Sequence variants of a minibinder against an aldehyde-activating protein

The target is an aldehyde-activating protein from Pseudomonadota.

Target sequence: MQGSCLCGAVRYEADRIQYIQLCHCRTCQKAQGAPYIAGGAVLRSDFRWLSGEHLLSAYESSPGKYRRFCSVCGTPIMSDRESLPHIALRVTTLDEDPGLRPSYHIWTQDDCPWTASSSDLPQHTQWPPEKQT

Starting minibinder sequence: GSNKTPIQLLIFIMDNLPDADANELEAEYQRFRRRARAQGLTDEEAITDEFGRIIVERARHHPKMRPILERAEQ

Predicted structure:
């Protein structure tokens, strides 16, 4: 299955995702600008860059742990700790359904209180009605 | 009884251990991998799977890893 950054310049292939988890830790929140991330565990042997690898930039968030993102559009692609057999893919960058769903939430103690809303908020499939007039 | 693979269980344990314990396990994985490669094994998935089998068995009796393994197997 293939994925890409927002601008399409970076493209990759992942043969198999072992599981998906939703990480709410502060580092993921900062790195994504989001309340949590959907991370897919992918063995390094199952992952390859198809194009635009030279456009990737990285932030070393701790020794040997890199957060890799497209330098053109800023889209985060993965967390990569070189001592591990796998990478943590940002599965929302996939261009097709991986056939998996998230197994767990992790680090929920770090939930951002100003975005940790319940499912009882009003829901609109598109813009709210007021915006459509 | 789990339908999870040794690889899936291993990487879940690595991702959920406290940092000090995770660092020790990661160093152990790298030593295991180096030994396997020195013996001529080049299949990275097979190496990871074999290490996963070892760690899952250890985790069943390890006070820090057992709760993590039990969550992964649910």
């Amino acid at each position: 299955m293939q994925g890409s950054c927002l601008c399409g310049a970076v493209r990759y292939e992942a043969d198999r995702i072992q599981y998906i988890q939703l990480c709410h830790c502060r580092t993921c929140q900062k790195a994504q600008g989001a309340p949590y991330i959907a991370g897919g565990a992918v063995l390094r042997s199952d992952f390859r860059w198809l194009s635009g690898e030279h456009l990737l930039s990285a932030y070393e968030s701790s020794p040997g742990k890199y957060r890799r993102f497209c330098s053109v559009c800023g889209t985060p692609i993965m967390s990569d700790r070189e001592s591990l057999p796998h990478i943590a893919l940002r599965v929302t960058t996939l261009d097709e359904d991986p056939g998996l769903r998230p197994s767990y939430h992790i680090w929920t103690q770090d939930d951002c209180p100003w975005t940790a809303s319940s499912s009882d908020l009003p829901q609109h499939t598109q813009w709210p009605p007021e915006k459509q007039t | 009884g789990s339908n999870k693979t040794p690889i899936q269980l291993l990487i879940f344990i690595m991702d959920n251990l406290p940092d000090a314990d995770a660092n020790e396990l990661e160093a152990e994985y790298q030593r295991f991998r180096r030994r396997a490669r020195a013996q001529g094994l080049t299949d990275e998935e097979a190496i990871t799977d074999e290490f996963g089998r070892i760690i899952v068995e250890r985790a069943r009796h390890h006070p820090k890893m057992r709760p993590i393994l039990e969550r992964a197997e649910q």

All structures here are computer models, and every effect on binding is predicted from them rather than measured.

What does M14Y, in the binder's first helix, do to binding?

Prediction: The mutation is expected to reduce affinity. The binder's Met14 rests against target Leu84 and Pro85, whereas the tyrosine variant cannot be placed reliably on the target. A rigid ring may fit this spot less readily than flexible methionine.

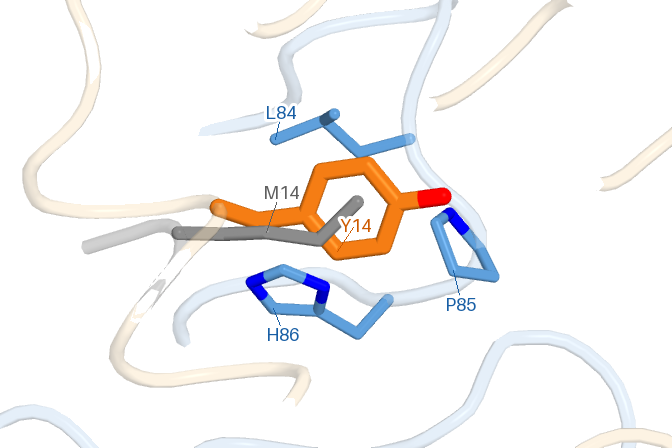
M14Y, with the old side chain in gray, the new one in orange, and target Leu84, Pro85 and His86 in blue. In every panel, a dashed line is a polar contact in that particular model; only those that persist from model to model count as bonds in the text.

How does the charge reversal E45R in the third helix fare?

Prediction: Computed binding is about the same, so the parent sequence stays. The binder's Glu45 forms a salt bridge with target Arg16 but lies near the like-charged Asp46. Arginine reverses that arrangement and still contacts target Leu43, so the electrostatic gain and loss probably cancel.

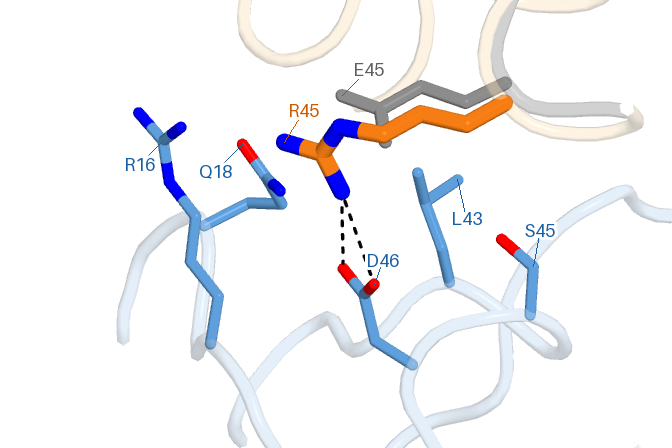
E45R near target Arg16, Leu43 and Asp46.

What follows from A72V in the fourth helix?

Prediction: Affinity is expected to be essentially unchanged. The binder's Ala72 has no consistent partner, and valine only grazes target Tyr104, apparently burying too little surface to matter.

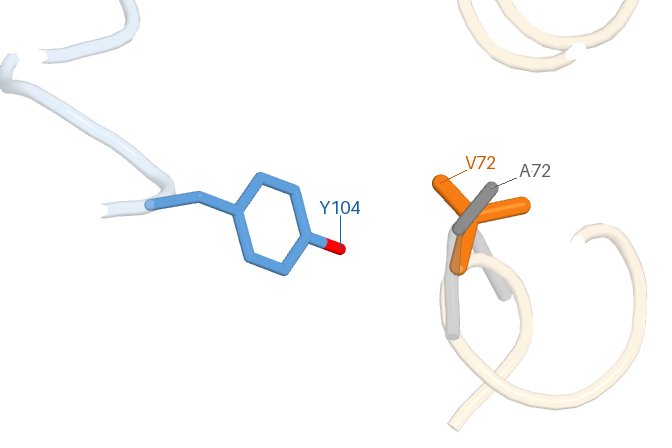
A72V beside target Tyr104.

What happens when I11F puts an aromatic ring in the first helix?

Prediction: This variant underperforms in silico. The binder's Ile11 nestles among target Gln18, Tyr19, Ala41 and His86, with a hydrogen bond from its backbone to Tyr19. No dependable binding arrangement emerges with phenylalanine, which suggests that the ring is too bulky for this space.

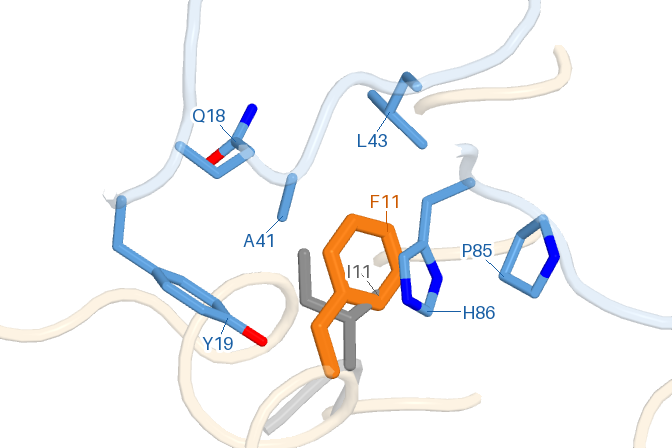
I11F among target Gln18, Tyr19, Ala41 and His86.

How does binding respond to E26K in the second helix?

Prediction: Modelled binding is weaker. The binder's Glu26 makes a salt bridge with target Arg81, hydrogen-bonds to Ser83 and touches Leu84. The lysine variant's position on the target is uncertain, but a long, positively charged side chain beside Arg81 is a plausible liability.

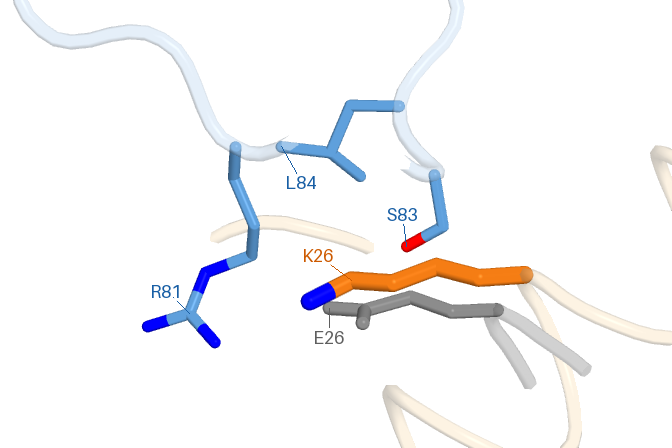
E26K with target Arg81, Ser83 and Leu84.

What does a longer side chain, A72L, do in the fourth helix?

Prediction: The variant is roughly level with the parent sequence in silico. Where alanine has no lasting contact, leucine just brushes target Tyr104. Elsewhere, the binder's Ile11 loses its packing against target Gln18, with little apparent consequence.

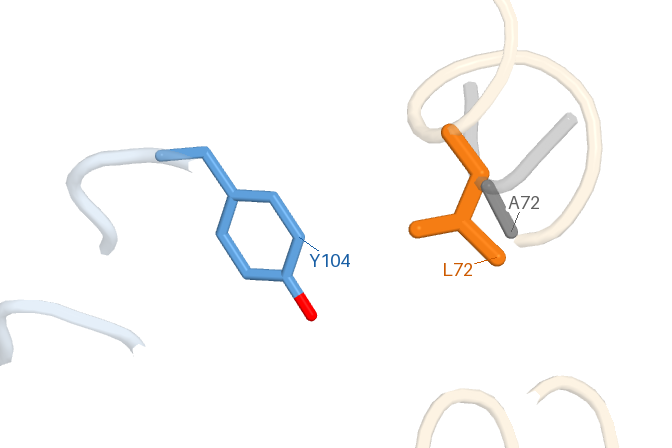
A72L beside target Tyr104.

What is the effect of I11R in the first helix?

Prediction: The mutation is expected to reduce affinity sharply. The isoleucine packed among target Gln18, Tyr19, Ala41 and His86 is gone, and the variant yields no trustworthy complex. Arginine is long and costly to remove from water, which probably makes it a poor occupant of an enclosed site.

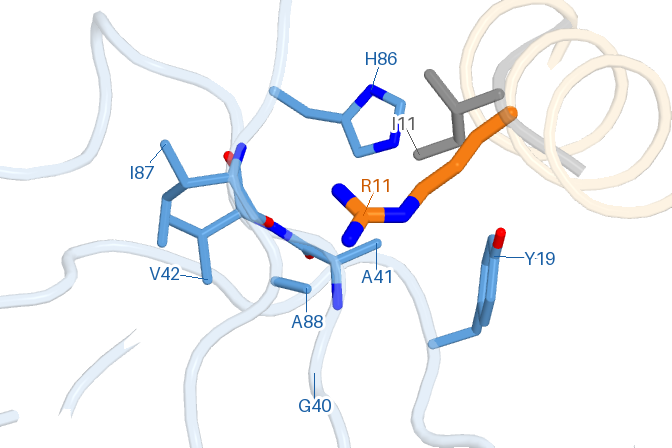
I11R laid onto the parent's pose, near target Tyr19, Ala41, Val42 and His86.

How does T48V in the third helix compare with the parent sequence?

Prediction: Computed binding is much stronger, and T48V is carried forward. The binder's Thr48 contacts target Pro85, while valine reaches both Pro85 and Leu43. The binder's Ile11 also gains contact with target Leu43. Valine has nearly the shape of threonine, with a methyl in place of the hydroxyl, so the benefit likely comes from a more continuous nonpolar patch.

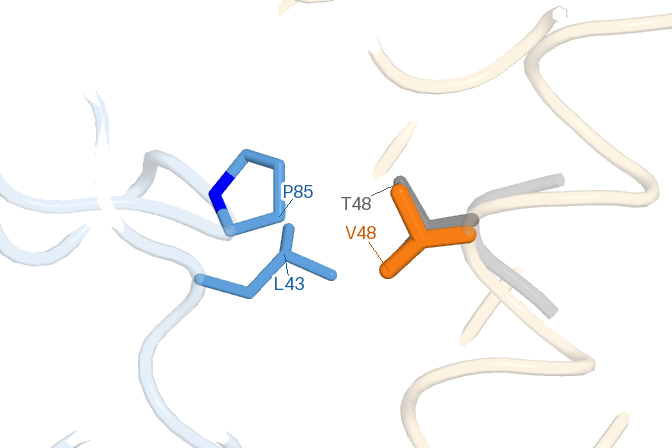
T48V with target Leu43 and Pro85.

With Val48 in the binder, what does E26L do?

Prediction: It underperforms the new parent sequence in silico. Leucine lies against target Ser83 and Leu84 but forms neither glutamate's salt bridge to Arg81 nor its hydrogen bond to Ser83. Packing also shifts around target Ala41 and Leu43. The cost may come from keeping a bulky side chain here without polar interactions to compensate.

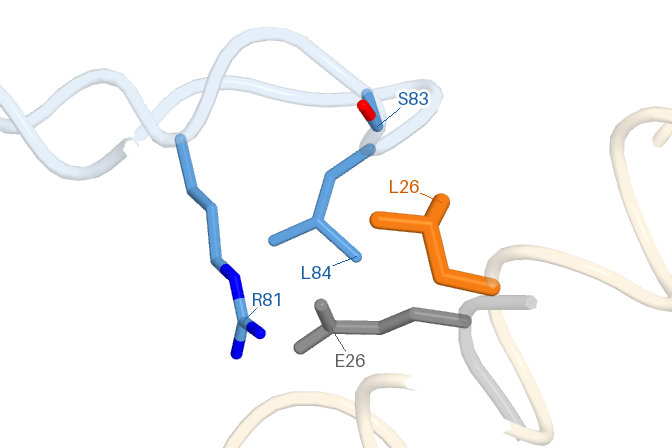
E26L with target Arg81, Ser83 and Leu84.

What comes of exchanging isomers in the first helix with I11L?

Prediction: The mutation is expected to enhance affinity, and it joins T48V in the parent sequence. Beforehand, the binder's Ile11 contacts target Tyr19, Leu43 and His86. Leucine keeps Leu43 and His86, adds Gln18, and engages Tyr19 through a hydrogen bond from the binder's backbone. Branching farther from the main chain may let the same nonpolar volume sit more comfortably.

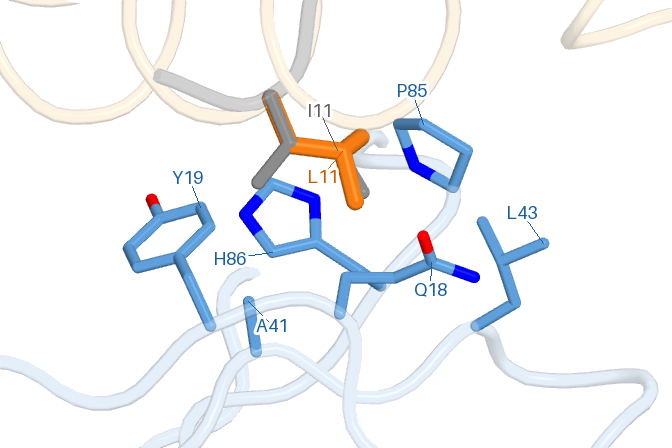
I11L among target Gln18, Tyr19, Leu43 and His86.

How does I7P, one helical turn earlier, affect the design?

Prediction: Modelled binding is much weaker. The binder's Ile7 packs against target Gln18 and Leu43, while proline hardly reaches Gln18. Binder residues Gln30, Glu45 and Val48 also lose packing against target Ser83, Leu43 and Pro85, respectively. Proline lacks the amide hydrogen used in helical hydrogen bonds, so a distorted helix could explain the spread of losses.

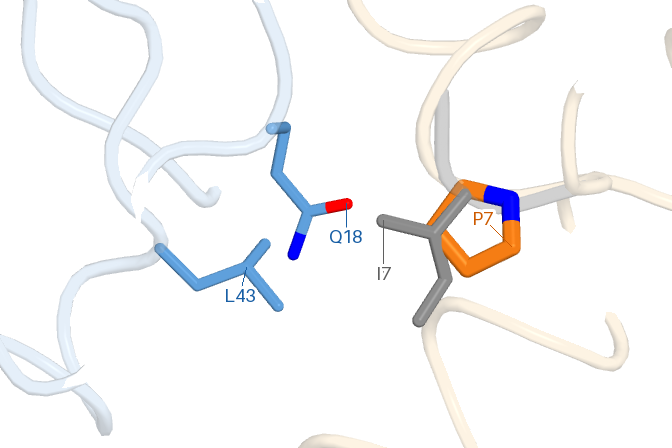
I7P beside target Gln18 and Leu43.

What happens with N23A in the second helix?

Prediction: Little change in affinity is expected. Alanine gives up the hydrogen bond from the binder's Asn23 to target Arg81, and some packing is lost elsewhere, at target His86 and Ser83. That hydrogen bond seems to contribute little, perhaps because water can replace it.

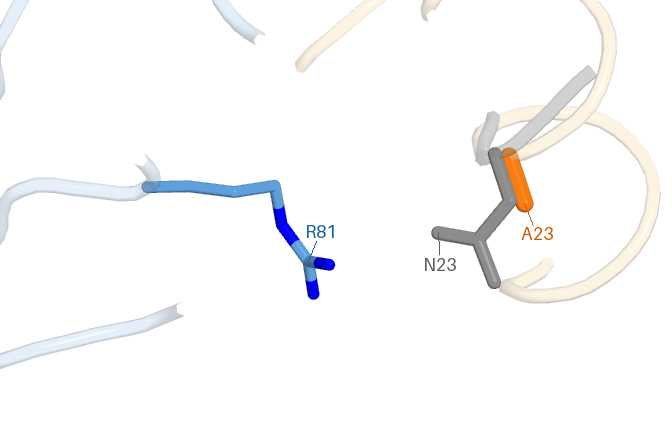
N23A beside target Arg81.

Where does Y29S, also in the second helix, leave the binder?

Prediction: The variant underperforms by a wide margin in silico. The binder's Tyr29 lies against target Pro85, which serine scarcely touches. Binder Arg33 picks up contact with that proline, but Met14 and Asp15 lose packing against target His86, and binder Gln30 loses its hydrogen bond to target Ser83. Aromatic rings pair well with proline, and this one probably steadies the surrounding interface.

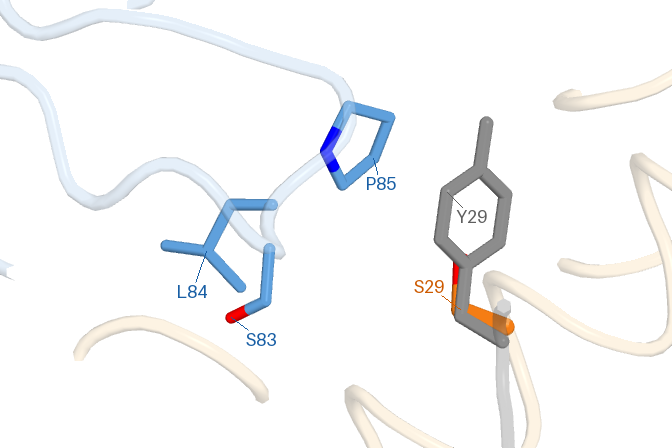
Y29S near target Ser83, Leu84 and Pro85.

What does D15H in the first helix mean for affinity?

Prediction: A large reduction is expected. The binder's Asp15 hydrogen-bonds to target Tyr19 and His86, and also packs against His86. Histidine bonds to Tyr19 and Gln21 instead, while binder Leu11 and Met14 lose contact with target Leu43 and His86, respectively. A compact carboxylate appears to link Tyr19 and His86 in a way the larger ring cannot.

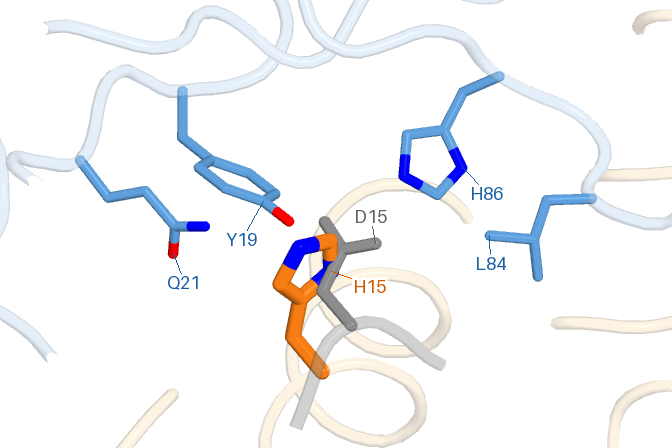
D15H with target Tyr19, Gln21, Leu84 and His86.

How does Q30H in the second helix perform?

Prediction: Computed binding is weaker. Both glutamine and histidine touch target Ser83 and hydrogen-bond to its backbone, and the variant even adds a hydrogen bond from binder Lys4 to target Tyr104. The contacts do not explain the decline.

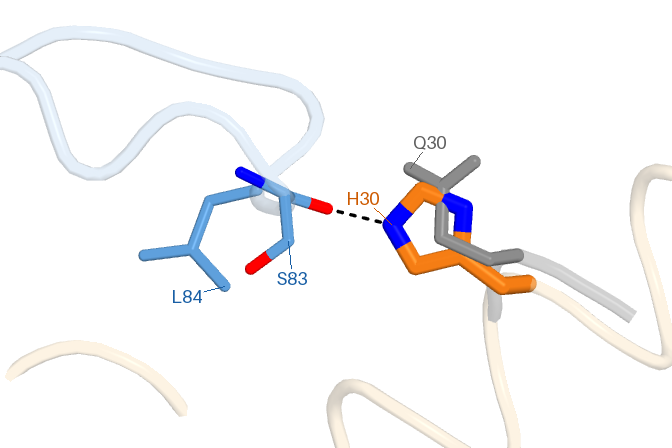
Q30H beside target Ser83 and Leu84.

What results when Q8L replaces a polar side chain in the first helix?

Prediction: The variant about matches the parent sequence in silico and is not kept. The binder's Gln8 touches target Gln18 and hydrogen-bonds to its backbone. Leucine loses that bond but packs against both Gln18 and Tyr19, while binder Ile7 loses contact with Gln18. The added packing may offset the losses.

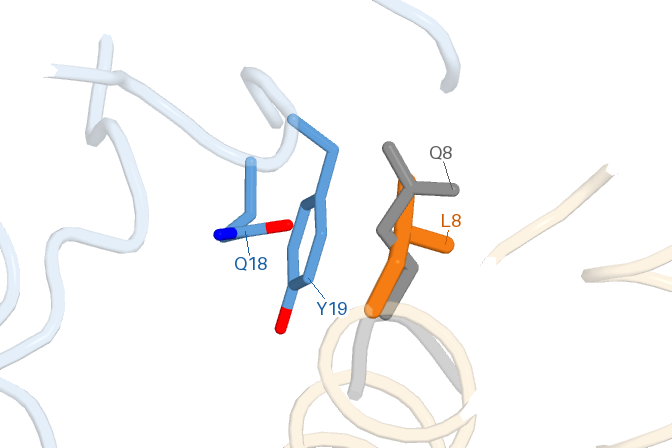
Q8L beside target Gln18 and Tyr19.

What does a negative charge from N23D do in the second helix?

Prediction: Expected affinity stays about where it was. The hydrogen bond from binder Asn23 to target Arg81 becomes a salt bridge. Since alanine also performs similarly, the side chain at this position seems to have little influence.

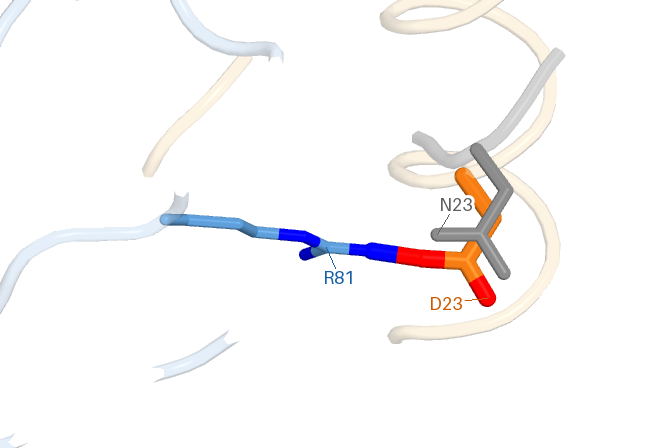
N23D beside target Arg81.

What happens when E26G removes a side chain from the second helix?

Prediction: The variant far outperforms the parent sequence in silico, and E26G is retained alongside I11L and T48V. Glycine gives up glutamate's salt bridge to target Arg81 and hydrogen bond to Ser83, and only skims Ser83 and Leu84. However, binder Asp19 now touches and hydrogen-bonds to target Ser62, and the backbone of binder Phe12 bonds to target Tyr19. Removing bulk may let the helices settle closer to the target, which neither lysine nor leucine would allow.

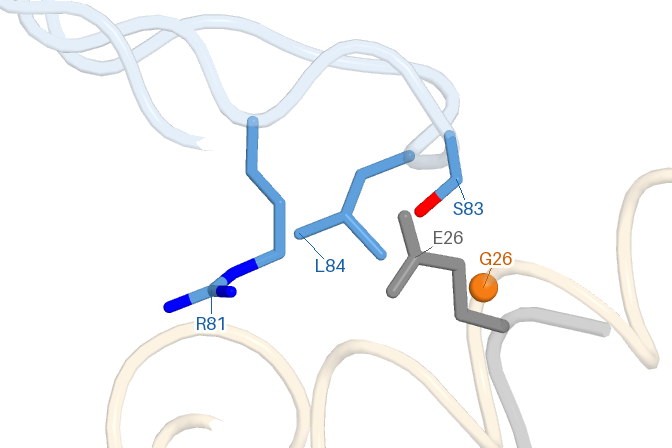
E26G with target Arg81, Ser83 and Leu84.

How does the added hydroxyl of F12Y affect the first helix's interactions?

Prediction: Modelled binding is much the same, and the binder keeps Phe12. Either ring packs against target Tyr19 and Tyr104, and the hydrogen bond from the binder's backbone to Tyr19 persists. The hydroxyl finds no evident partner.

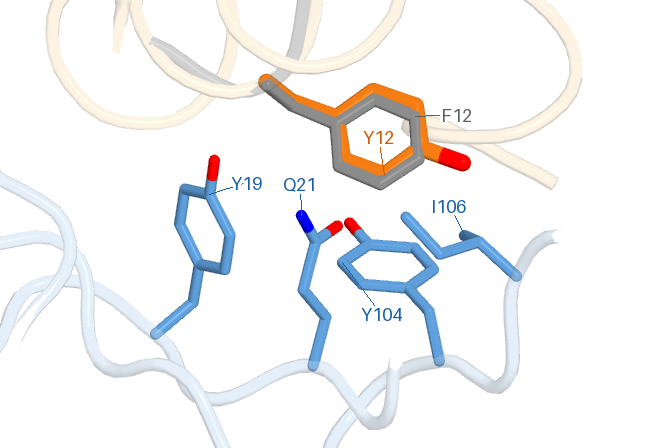
F12Y among target Tyr19, Gln21, Tyr104 and Ile106.

The best design overall combines I11L, E26G and T48V. Its interface is modelled with confidence, and its predicted binding is much stronger than that of the starting sequence.

Final minibinder sequence: GSNKTPIQLLLFIMDNLPDADANELGAEYQRFRRRARAQGLTDEEAIVDEFGRIIVERARHHPKMRPILERAEQ

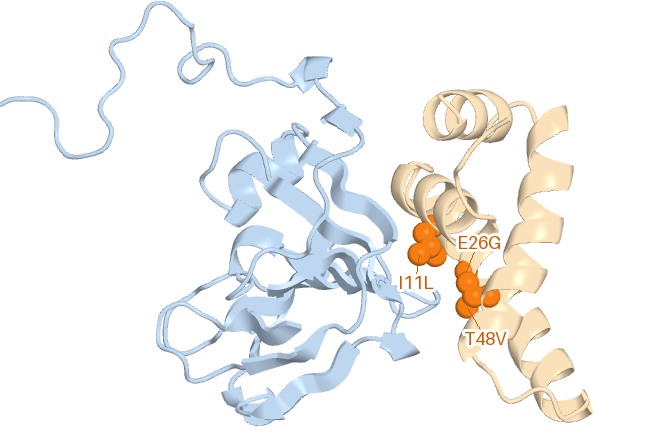
The final complex, with the target in pale blue, the binder in pale orange and the side chains that differ from the start as orange spheres.

For this target, the predictions favor a closely fitted nonpolar surface over its Leu43, Leu84 and Pro85 and the neighboring Tyr19 and His86. The binder supplies this with Ile7, Leu11, Met14 and Val48, together with the ring of Tyr29 against target Pro85. Shape appears to matter as well as hydrophobicity, since leucine is preferred to isoleucine at binder position 11 and phenylalanine is disfavored.

Among the binder's polar residues, the predictions favor Asp15 between target Tyr19 and His86, and glutamine over histidine at position 30, beside target Ser83. At binder position 26 they favor glycine, even at the price of a salt bridge. Binder positions 8, 12, 23, 45 and 72 tolerate the substitutions tried, without a clear predicted gain.

The binder changes to avoid, by the same predictions, are proline at 7, an aromatic ring or arginine at 11, tyrosine at 14, histidine at 15 or 30, lysine or leucine at 26, and serine in place of the ring at 29.